The target was the cell envelope biogenesis protein LolA from an unclassified Devosia.

Target sequence: MATSLVLPATLSLAQEEPRRLTEEEIALINAISAHNSQIRTMAGRFNQIDTQGYRAEGTFYLARPGKIRFRYDPPSRQEIMSIGQGFYVIDRKEKTQYAYPQDKIPLRQFLDEKIDLLRAGLVAISQSDAYLELTLQDETPAGTVRIALVFDKESQELVQWVLTSPDGSELTFSLYDVEKDVAIPASYFYLNINDYNKIDAPE

Starting nanobody, numbered sequentially along its chain: QVQLQESGGGLVQPGGSLRLSCAASGTTISNKLMGWYRQAPGKERELVASIFMFVFILYAESVEGRFTISRDNVKNTLYLQMNSLKPEDTAMYYCRDLWTNSWGQGTQVTVSS

The predicted pose of the binder on its target:
Amino acid sequence: MATSLVLPATLSLAQEEPRRLTEEEIALINAISAHNSQIRTMAGRFNQIDTQGYRAEGTFYLARPGKIRFRYDPPSRQEIMSIGQGFYVIDRKEKTQYAYPQDKIPLRQFLDEKIDLLRAGLVAISQSDAYLELTLQDETPAGTVRIALVFDKESQELVQWVLTSPDGSELTFSLYDVEKDVAIPASYFYLNINDYNKIDAPE
Amino acid sequence: QVQLQESGGGLVQPGGSLRLSCAASGTTISNKLMGWYRQAPGKERELVASIFMFVFILYAESVEGRFTISRDNVKNTLYLQMNSLKPEDTAMYYCRDLWTNSWGQGTQVTVSS
Repeated sequence: MATSLVLPATLSLAQEEPRRLTEEEIALINAISAHNSQIRTMAGRFNQIDTQGYRAEGTFYLARPGKIRFRYDPPSRQEIMSIGQGFYVIDRKEKTQYAYPQDKIPLRQFLDEKIDLLRAGLVAISQSDAYLELTLQDETPAGTVRIALVFDKESQELVQWVLTSPDGSELTFSLYDVEKDVAIPASYFYLNINDYNKIDAPE
Repeated sequence: QVQLQESGGGLVQPGGSLRLSCAASGTTISNKLMGWYRQAPGKERELVASIFMFVFILYAESVEGRFTISRDNVKNTLYLQMNSLKPEDTAMYYCRDLWTNSWGQGTQVTVSS
């Protein structure tokens, strides 16, 4: 279309609509969705890096549907948990909790019982020889947020995601040493929220 | 020692705007759980907005759509942009580092009709 060539501020005028996908791209997205839907659990390591170069690492556990836990390495006592009760950030030392609506987290579409990335708010696709990158868009109280999911094309598995805020700040999570379909005790996804003080109290 | 210093309060007409700033020292606010609270005379202090990382943002229902929390990690500063201000927004506004339970001294916002 000639209109995309004459719009120098194309990002704002693209209307968040993806370009027409090729049959090959649709097949790739569907294959990756189907493959990941069959993986019921994952456990491994994560690395986190932000735009400012702050780095953190830890272990993660995932159980489909809807459950994921990030446990940061010591000396941090923080954990991020999406569980059946909600999404929580806790500090095990300070005994504090921050609760966020589980249905508003950026990674939620990847945590579904049946993953359908074509219908998950897809606004961009990019690929290299080894990787497929799918950018999903979400509207939040902070504004428009994007999550770029990066899949290894050979294994079809998620290796990284990048959260992009409306102001362009990025937060990258990378997964490594991942084991699939391993037994994870149910207690790993349990939180007794009464043990943790809510942040909305001033004390 | 963590120190938080708010600024940007003042007197404003209904419908006006203010931007509050919270300069942090003795800590780095990058990826920390930070929040803005307010306390009107005779009322309990209440959470106005919180931010964990740049993505996990919560607002009190009374301010959603009008207030925006953000931060600048280079300047180590937390912000609250307050638009469409109403008389009921009149309060002392406090910055809080929620992990260390550290508070600023507060900055007064007064919206006069």

All structures and effects on binding described here were predicted by computation, and none was measured.

The first step, Phe52Glu in the binder's CDR2, made binding less likely by the model. It exchanged an aromatic ring for a negative charge, but neither version could be placed reliably on the target, so no contacts explained the result. The starting design remained the running best.

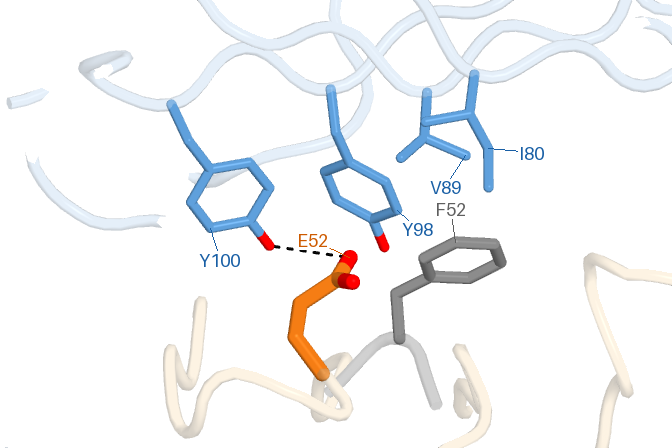
Phe52Glu is shown with the old side chain in gray, the new one in orange, and target Ile80, Val89, Tyr98 and Tyr100 in blue. The close-ups each come from a single predicted structure, whose polar contacts are dashed; some don't hold up in repeat predictions, and the text doesn't count them.

Leu33Lys in CDR1 and Tyr59Ser in CDR2 came next, and together they lowered the predicted chance of binding. Both replaced largely hydrophobic side chains with more polar ones. The binder's placement stayed uncertain, neither change could be blamed separately, and both were discarded.

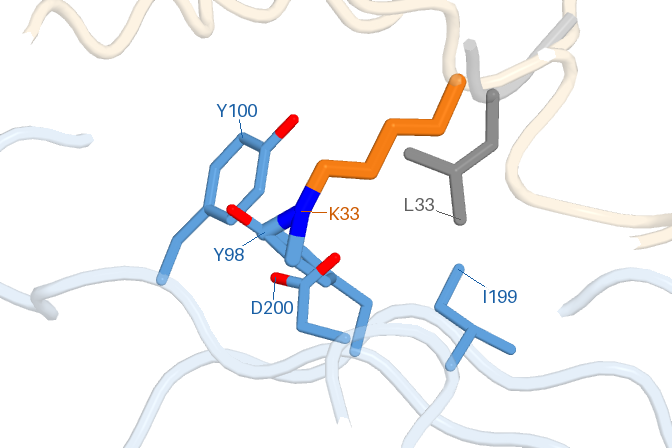
Leu33Lys is shown with target Tyr98, Tyr100, Ile199 and Asp200.

With Leu33Val in CDR1, the nanobody was far more likely to bind, by the model. It now took up a well-defined position, with Val33 against target Tyr98 on a strand and Ile199 in a loop. Valine is shorter than leucine and branches nearer the backbone, so it may have allowed a closer approach while remaining hydrophobic. This design became the running best.

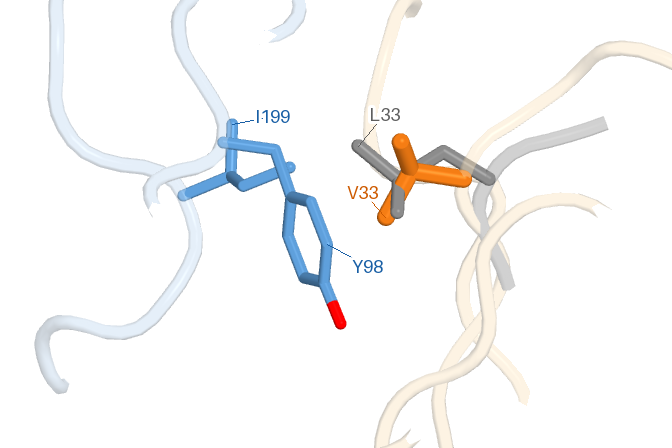
Leu33Val appears beside target Tyr98 and Ile199.

Leu98Glu in CDR3 made binding far less likely in the prediction. The binder's Leu98 had rested on target Ile199, whereas the glutamate variant had no dependable placement. Burying a carboxylate against a hydrocarbon side chain is costly, which probably explained the loss. Leucine was retained.

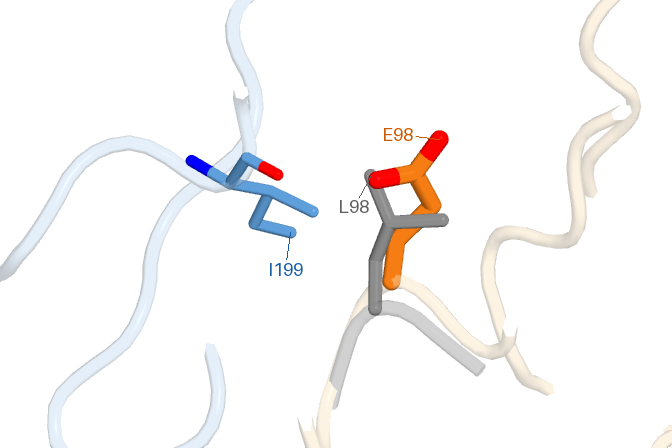
Leu98Glu is drawn with target Ile199.

The next step combined Ser30Arg in CDR1 with Ser50His in CDR2, and the model judged binding far less likely. Ser30 had touched target Tyr54, while Ser50 had lain against target Tyr98 and hydrogen-bonded to it. Afterward, the binder's position was uncertain. Either larger side chain might have crowded the interface, and both were dropped.

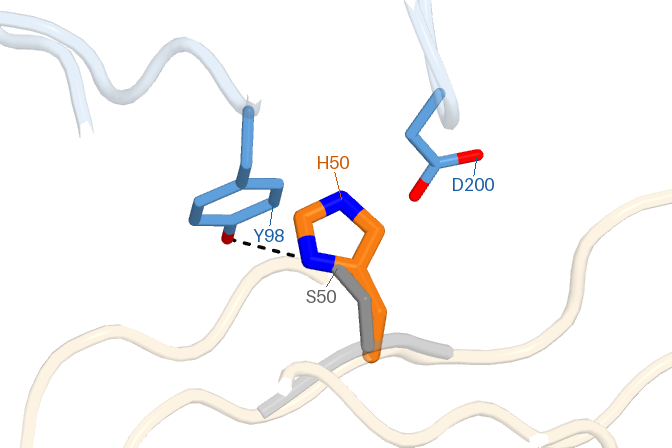
Ser50His is shown with target Tyr98 and Asp200.

Phe56Tyr in CDR2 left the design far less likely to bind, by the model, and was rejected. Phe56 had nestled among target Phe87, Tyr100, Ile105 and Pro106, with a backbone hydrogen bond to target Tyr98. No reliable complex emerged with tyrosine, suggesting that this largely nonpolar patch could not accommodate the added hydroxyl.

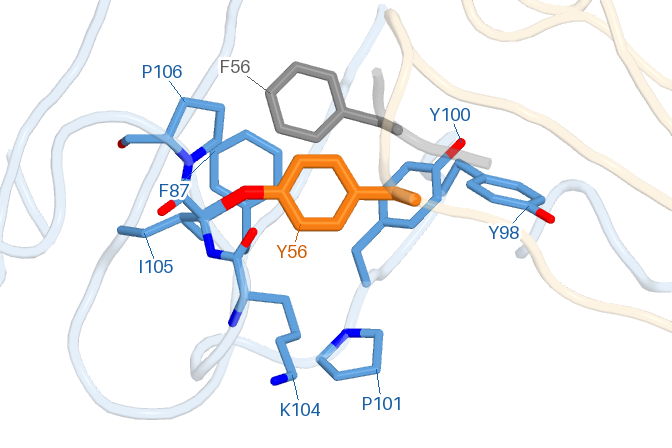
Phe56Tyr appears among target Phe87, Tyr98, Tyr100, Ile105 and Pro106.

Phe56Ile, at the same position, also sharply reduced the predicted likelihood of binding. The binder again lacked a settled position, although the side chain remained hydrophobic. Taken with the tyrosine result, this suggested that the patch around target Phe87 favored the reach and flat shape of an unsubstituted ring. Phe56 stayed.

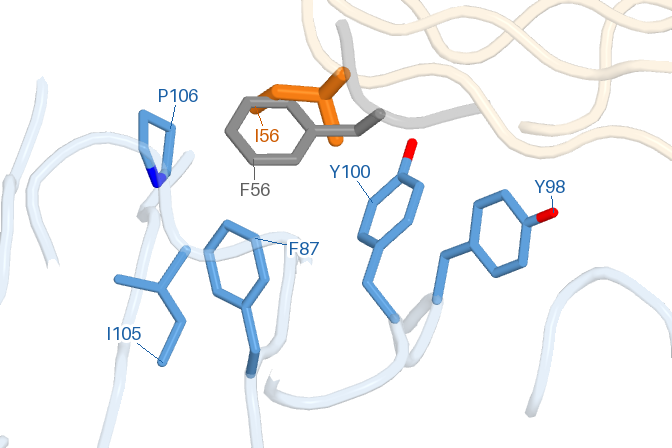
Phe56Ile is drawn with target Phe87, Tyr98, Tyr100, Ile105 and Pro106.

Leu58Phe in CDR2 and Trp99Leu in CDR3 together made binding more likely by the model. Leu99 kept the tryptophan's contacts with target strand residues Val89, Ile90, Asp91, Thr96 and Gln97, and added a backbone hydrogen bond to Thr96. Phe58 only grazed target Tyr98 and Tyr100, against which leucine had packed.

Elsewhere, binder Asn31 reached target Tyr72, binder Val33 reached target Val89, and binder Phe52 shifted from target Tyr98 to Tyr100. The binder's Tyr37 lost a hydrogen bond to the backbone of target Ile199, and its Leu47 left target Asp200. A smaller residue at 99 may have let CDR3 settle closer to the strands, but neither change was tested alone. Both entered the running best.

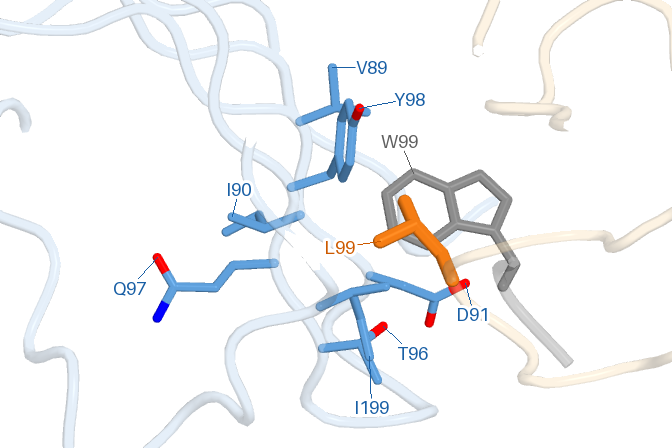
Trp99Leu is shown with target Val89, Ile90, Asp91, Thr96 and Gln97.

After Phe54Leu in CDR2, the model found binding about as likely as before. Phe54 had touched target Ser169, and leucine also reached Ser165, Glu170 and Leu171. Binder Val55 gained contact with target Pro106, while binder Ser50 stopped packing against target Tyr98. The broader contact brought no clear advantage, so the running best kept Phe54.

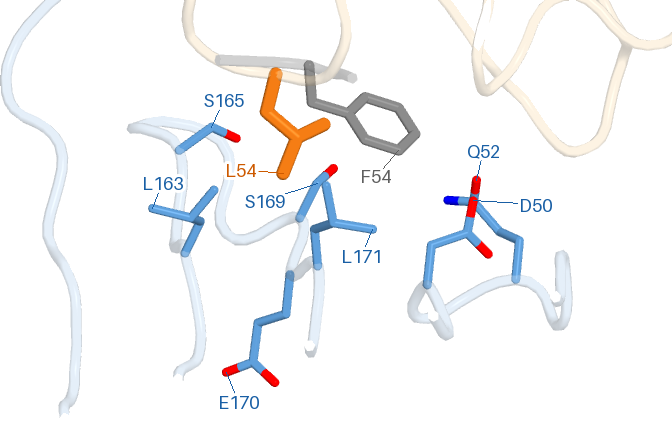
Phe54Leu appears with target Ser165, Ser169, Glu170 and Leu171.

Ile57Val in CDR2 raised the predicted likelihood of binding. Isoleucine had rested on target Ala142, whereas valine met both Pro141 and Ala142, although binder Phe56 lost a backbone hydrogen bond to target Tyr100. The shorter side chain perhaps fitted more snugly against this target loop. Val57 was carried forward.

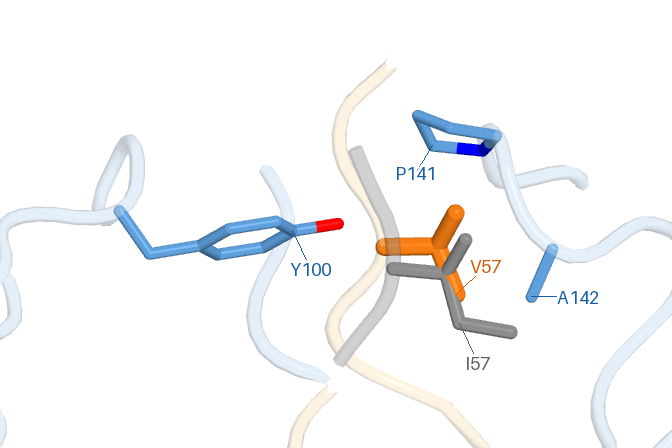
Ile57Val is drawn beside target Tyr100, Pro141 and Ala142.

With Leu99Phe in CDR3, the design was less likely to bind, by the model. The ring preserved leucine's packing along the target strands and extended to Ile199, but the backbone hydrogen bond to target Thr96 disappeared. Binder Met53 also lost touch with target Ile80. Tryptophan had lacked the same bond, suggesting that bulky aromatics here held the backbone away. Leu99 remained.

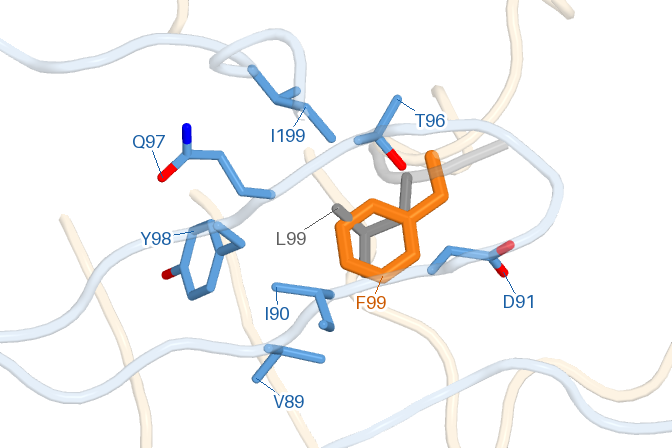
Leu99Phe is shown with target Val89, Thr96, Gln97, Tyr98 and Ile199.

Phe52Leu in CDR2 made predicted binding far less likely and was set aside. Phenylalanine had spanned target Ile80 and Val89, but leucine reached only Val89. Binder Asn31 also lost its hydrogen bonds to target Gln48 and Tyr72 and its contact with target Tyr54. The ring therefore seemed both to cover a hydrophobic surface and to help position CDR1.

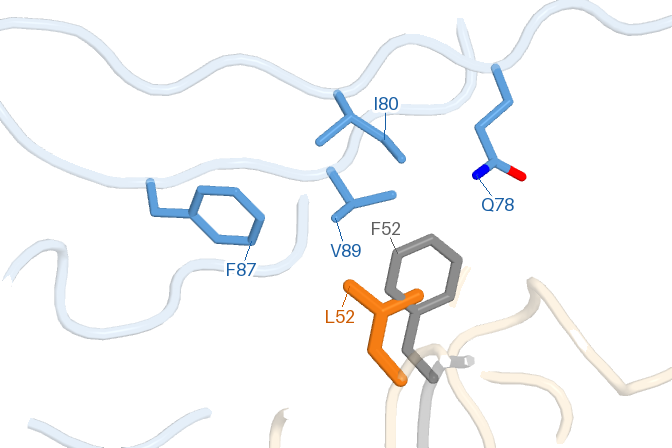
Phe52Leu appears with target Gln78, Ile80, Phe87 and Val89.

Tyr59Arg in CDR2 lowered the modelled chance of binding. Tyrosine had only brushed target Pro141, while arginine formed a hydrogen bond to that residue's backbone. This apparent gain did not explain the outcome, and the running best kept tyrosine.

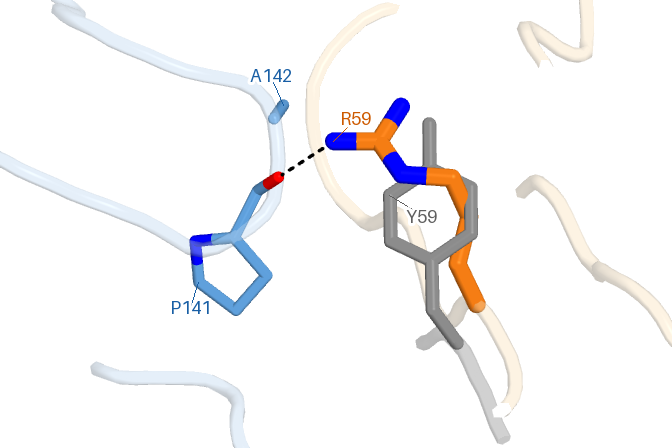
Tyr59Arg is drawn with target Pro141 and Ala142.

Pairing Tyr59Ile in CDR2 with Leu98Val in CDR3 gave a design that the model considered less likely to bind. Ile59 made no lasting contact with the target, and Val98 touched target Tyr98 and Ile199 as leucine had. These small differences did not reveal which change was responsible, and neither was kept.

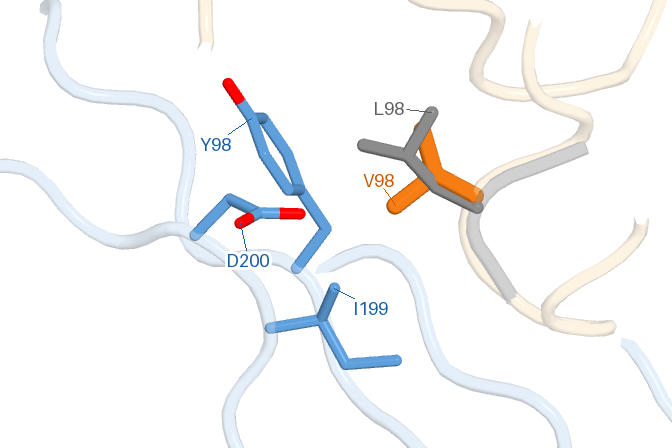
The binder's Leu98Val is shown with target Tyr98, Ile199 and Asp200.

Thr28Ile in CDR1 came with Phe52Tyr in CDR2, and binding became far less likely by the model. Ile28 packed against target Tyr54, which threonine had only skimmed. Tyr52 kept the contacts with target Ile80 and Val89 and added a hydrogen bond to Gln78. The contacts thus left the loss unexplained. Burying the hydroxyl may have been costly, but Ile28 could also have been responsible, and both changes were rejected.

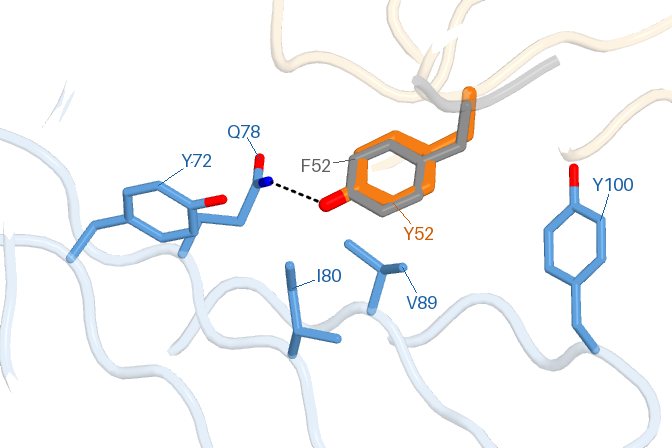
Phe52Tyr appears among target Tyr72, Gln78, Ile80 and Val89.

Val33Leu in CDR1 and Val57Ile in CDR2 restored the starting residues at those positions and made binding far less likely in the prediction. Leu33 kept target Tyr98 but lost Val89, while Ile57 kept target Ala142 but lost Pro141. Binder Asn31 parted from target Tyr72, and binder Val74 from target Gln52. In agreement with the earlier single changes, the larger side chains appeared to fit less well, and both valines stayed.

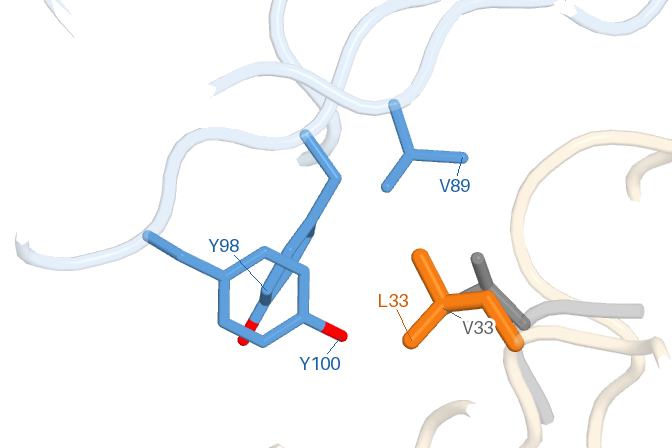
Val33Leu is drawn with target Val89, Tyr98 and Tyr100.

The overall best design carried Leu33Val, Ile57Val, Leu58Phe and Trp99Leu. By the model, it was far more likely to bind than the starting nanobody, and its interface was predicted with confidence.

Final sequence: QVQLQESGGGLVQPGGSLRLSCAASGTTISNKVMGWYRQAPGKERELVASIFMFVFVFYAESVEGRFTISRDNVKNTLYLQMNSLKPEDTAMYYCRDLLTNSWGQGTQVTVSS

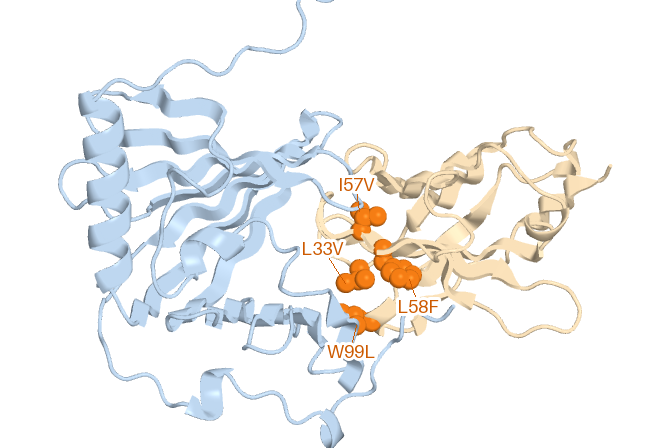
The whole final complex is shown with the target in pale blue, the binder in pale orange, and side chains that differ from the start as orange spheres.

For this target, the predictions favored a largely hydrophobic CDR2, with phenylalanine at 52 over target Ile80 and Val89, and at 56 against target Phe87, Tyr100, Ile105 and Pro106. They preferred compact valines at binder position 33, beside target Val89 and Tyr98, and at 57, beside target Pro141 and Ala142. In CDR3, leucine suited position 98, against target Tyr98 and Ile199, and position 99, where it allowed a backbone hydrogen bond to target Thr96.

Small polar residues completed the modelled interface, although none was changed alone. Binder Asn31 hydrogen-bonded to target Gln48 and Tyr72, binder Ser50 to target Tyr98, and framework Asn73 to target Asp50.

The predictions tolerated leucine at binder position 54, but argued against negative charge at 52 or 98, aliphatic replacements at 52 or 56, a hydroxyl at 56, and extra bulk at 33, 57 or 99. They favored nonpolar side chains of closely matched size and shape over changes that merely added a contact.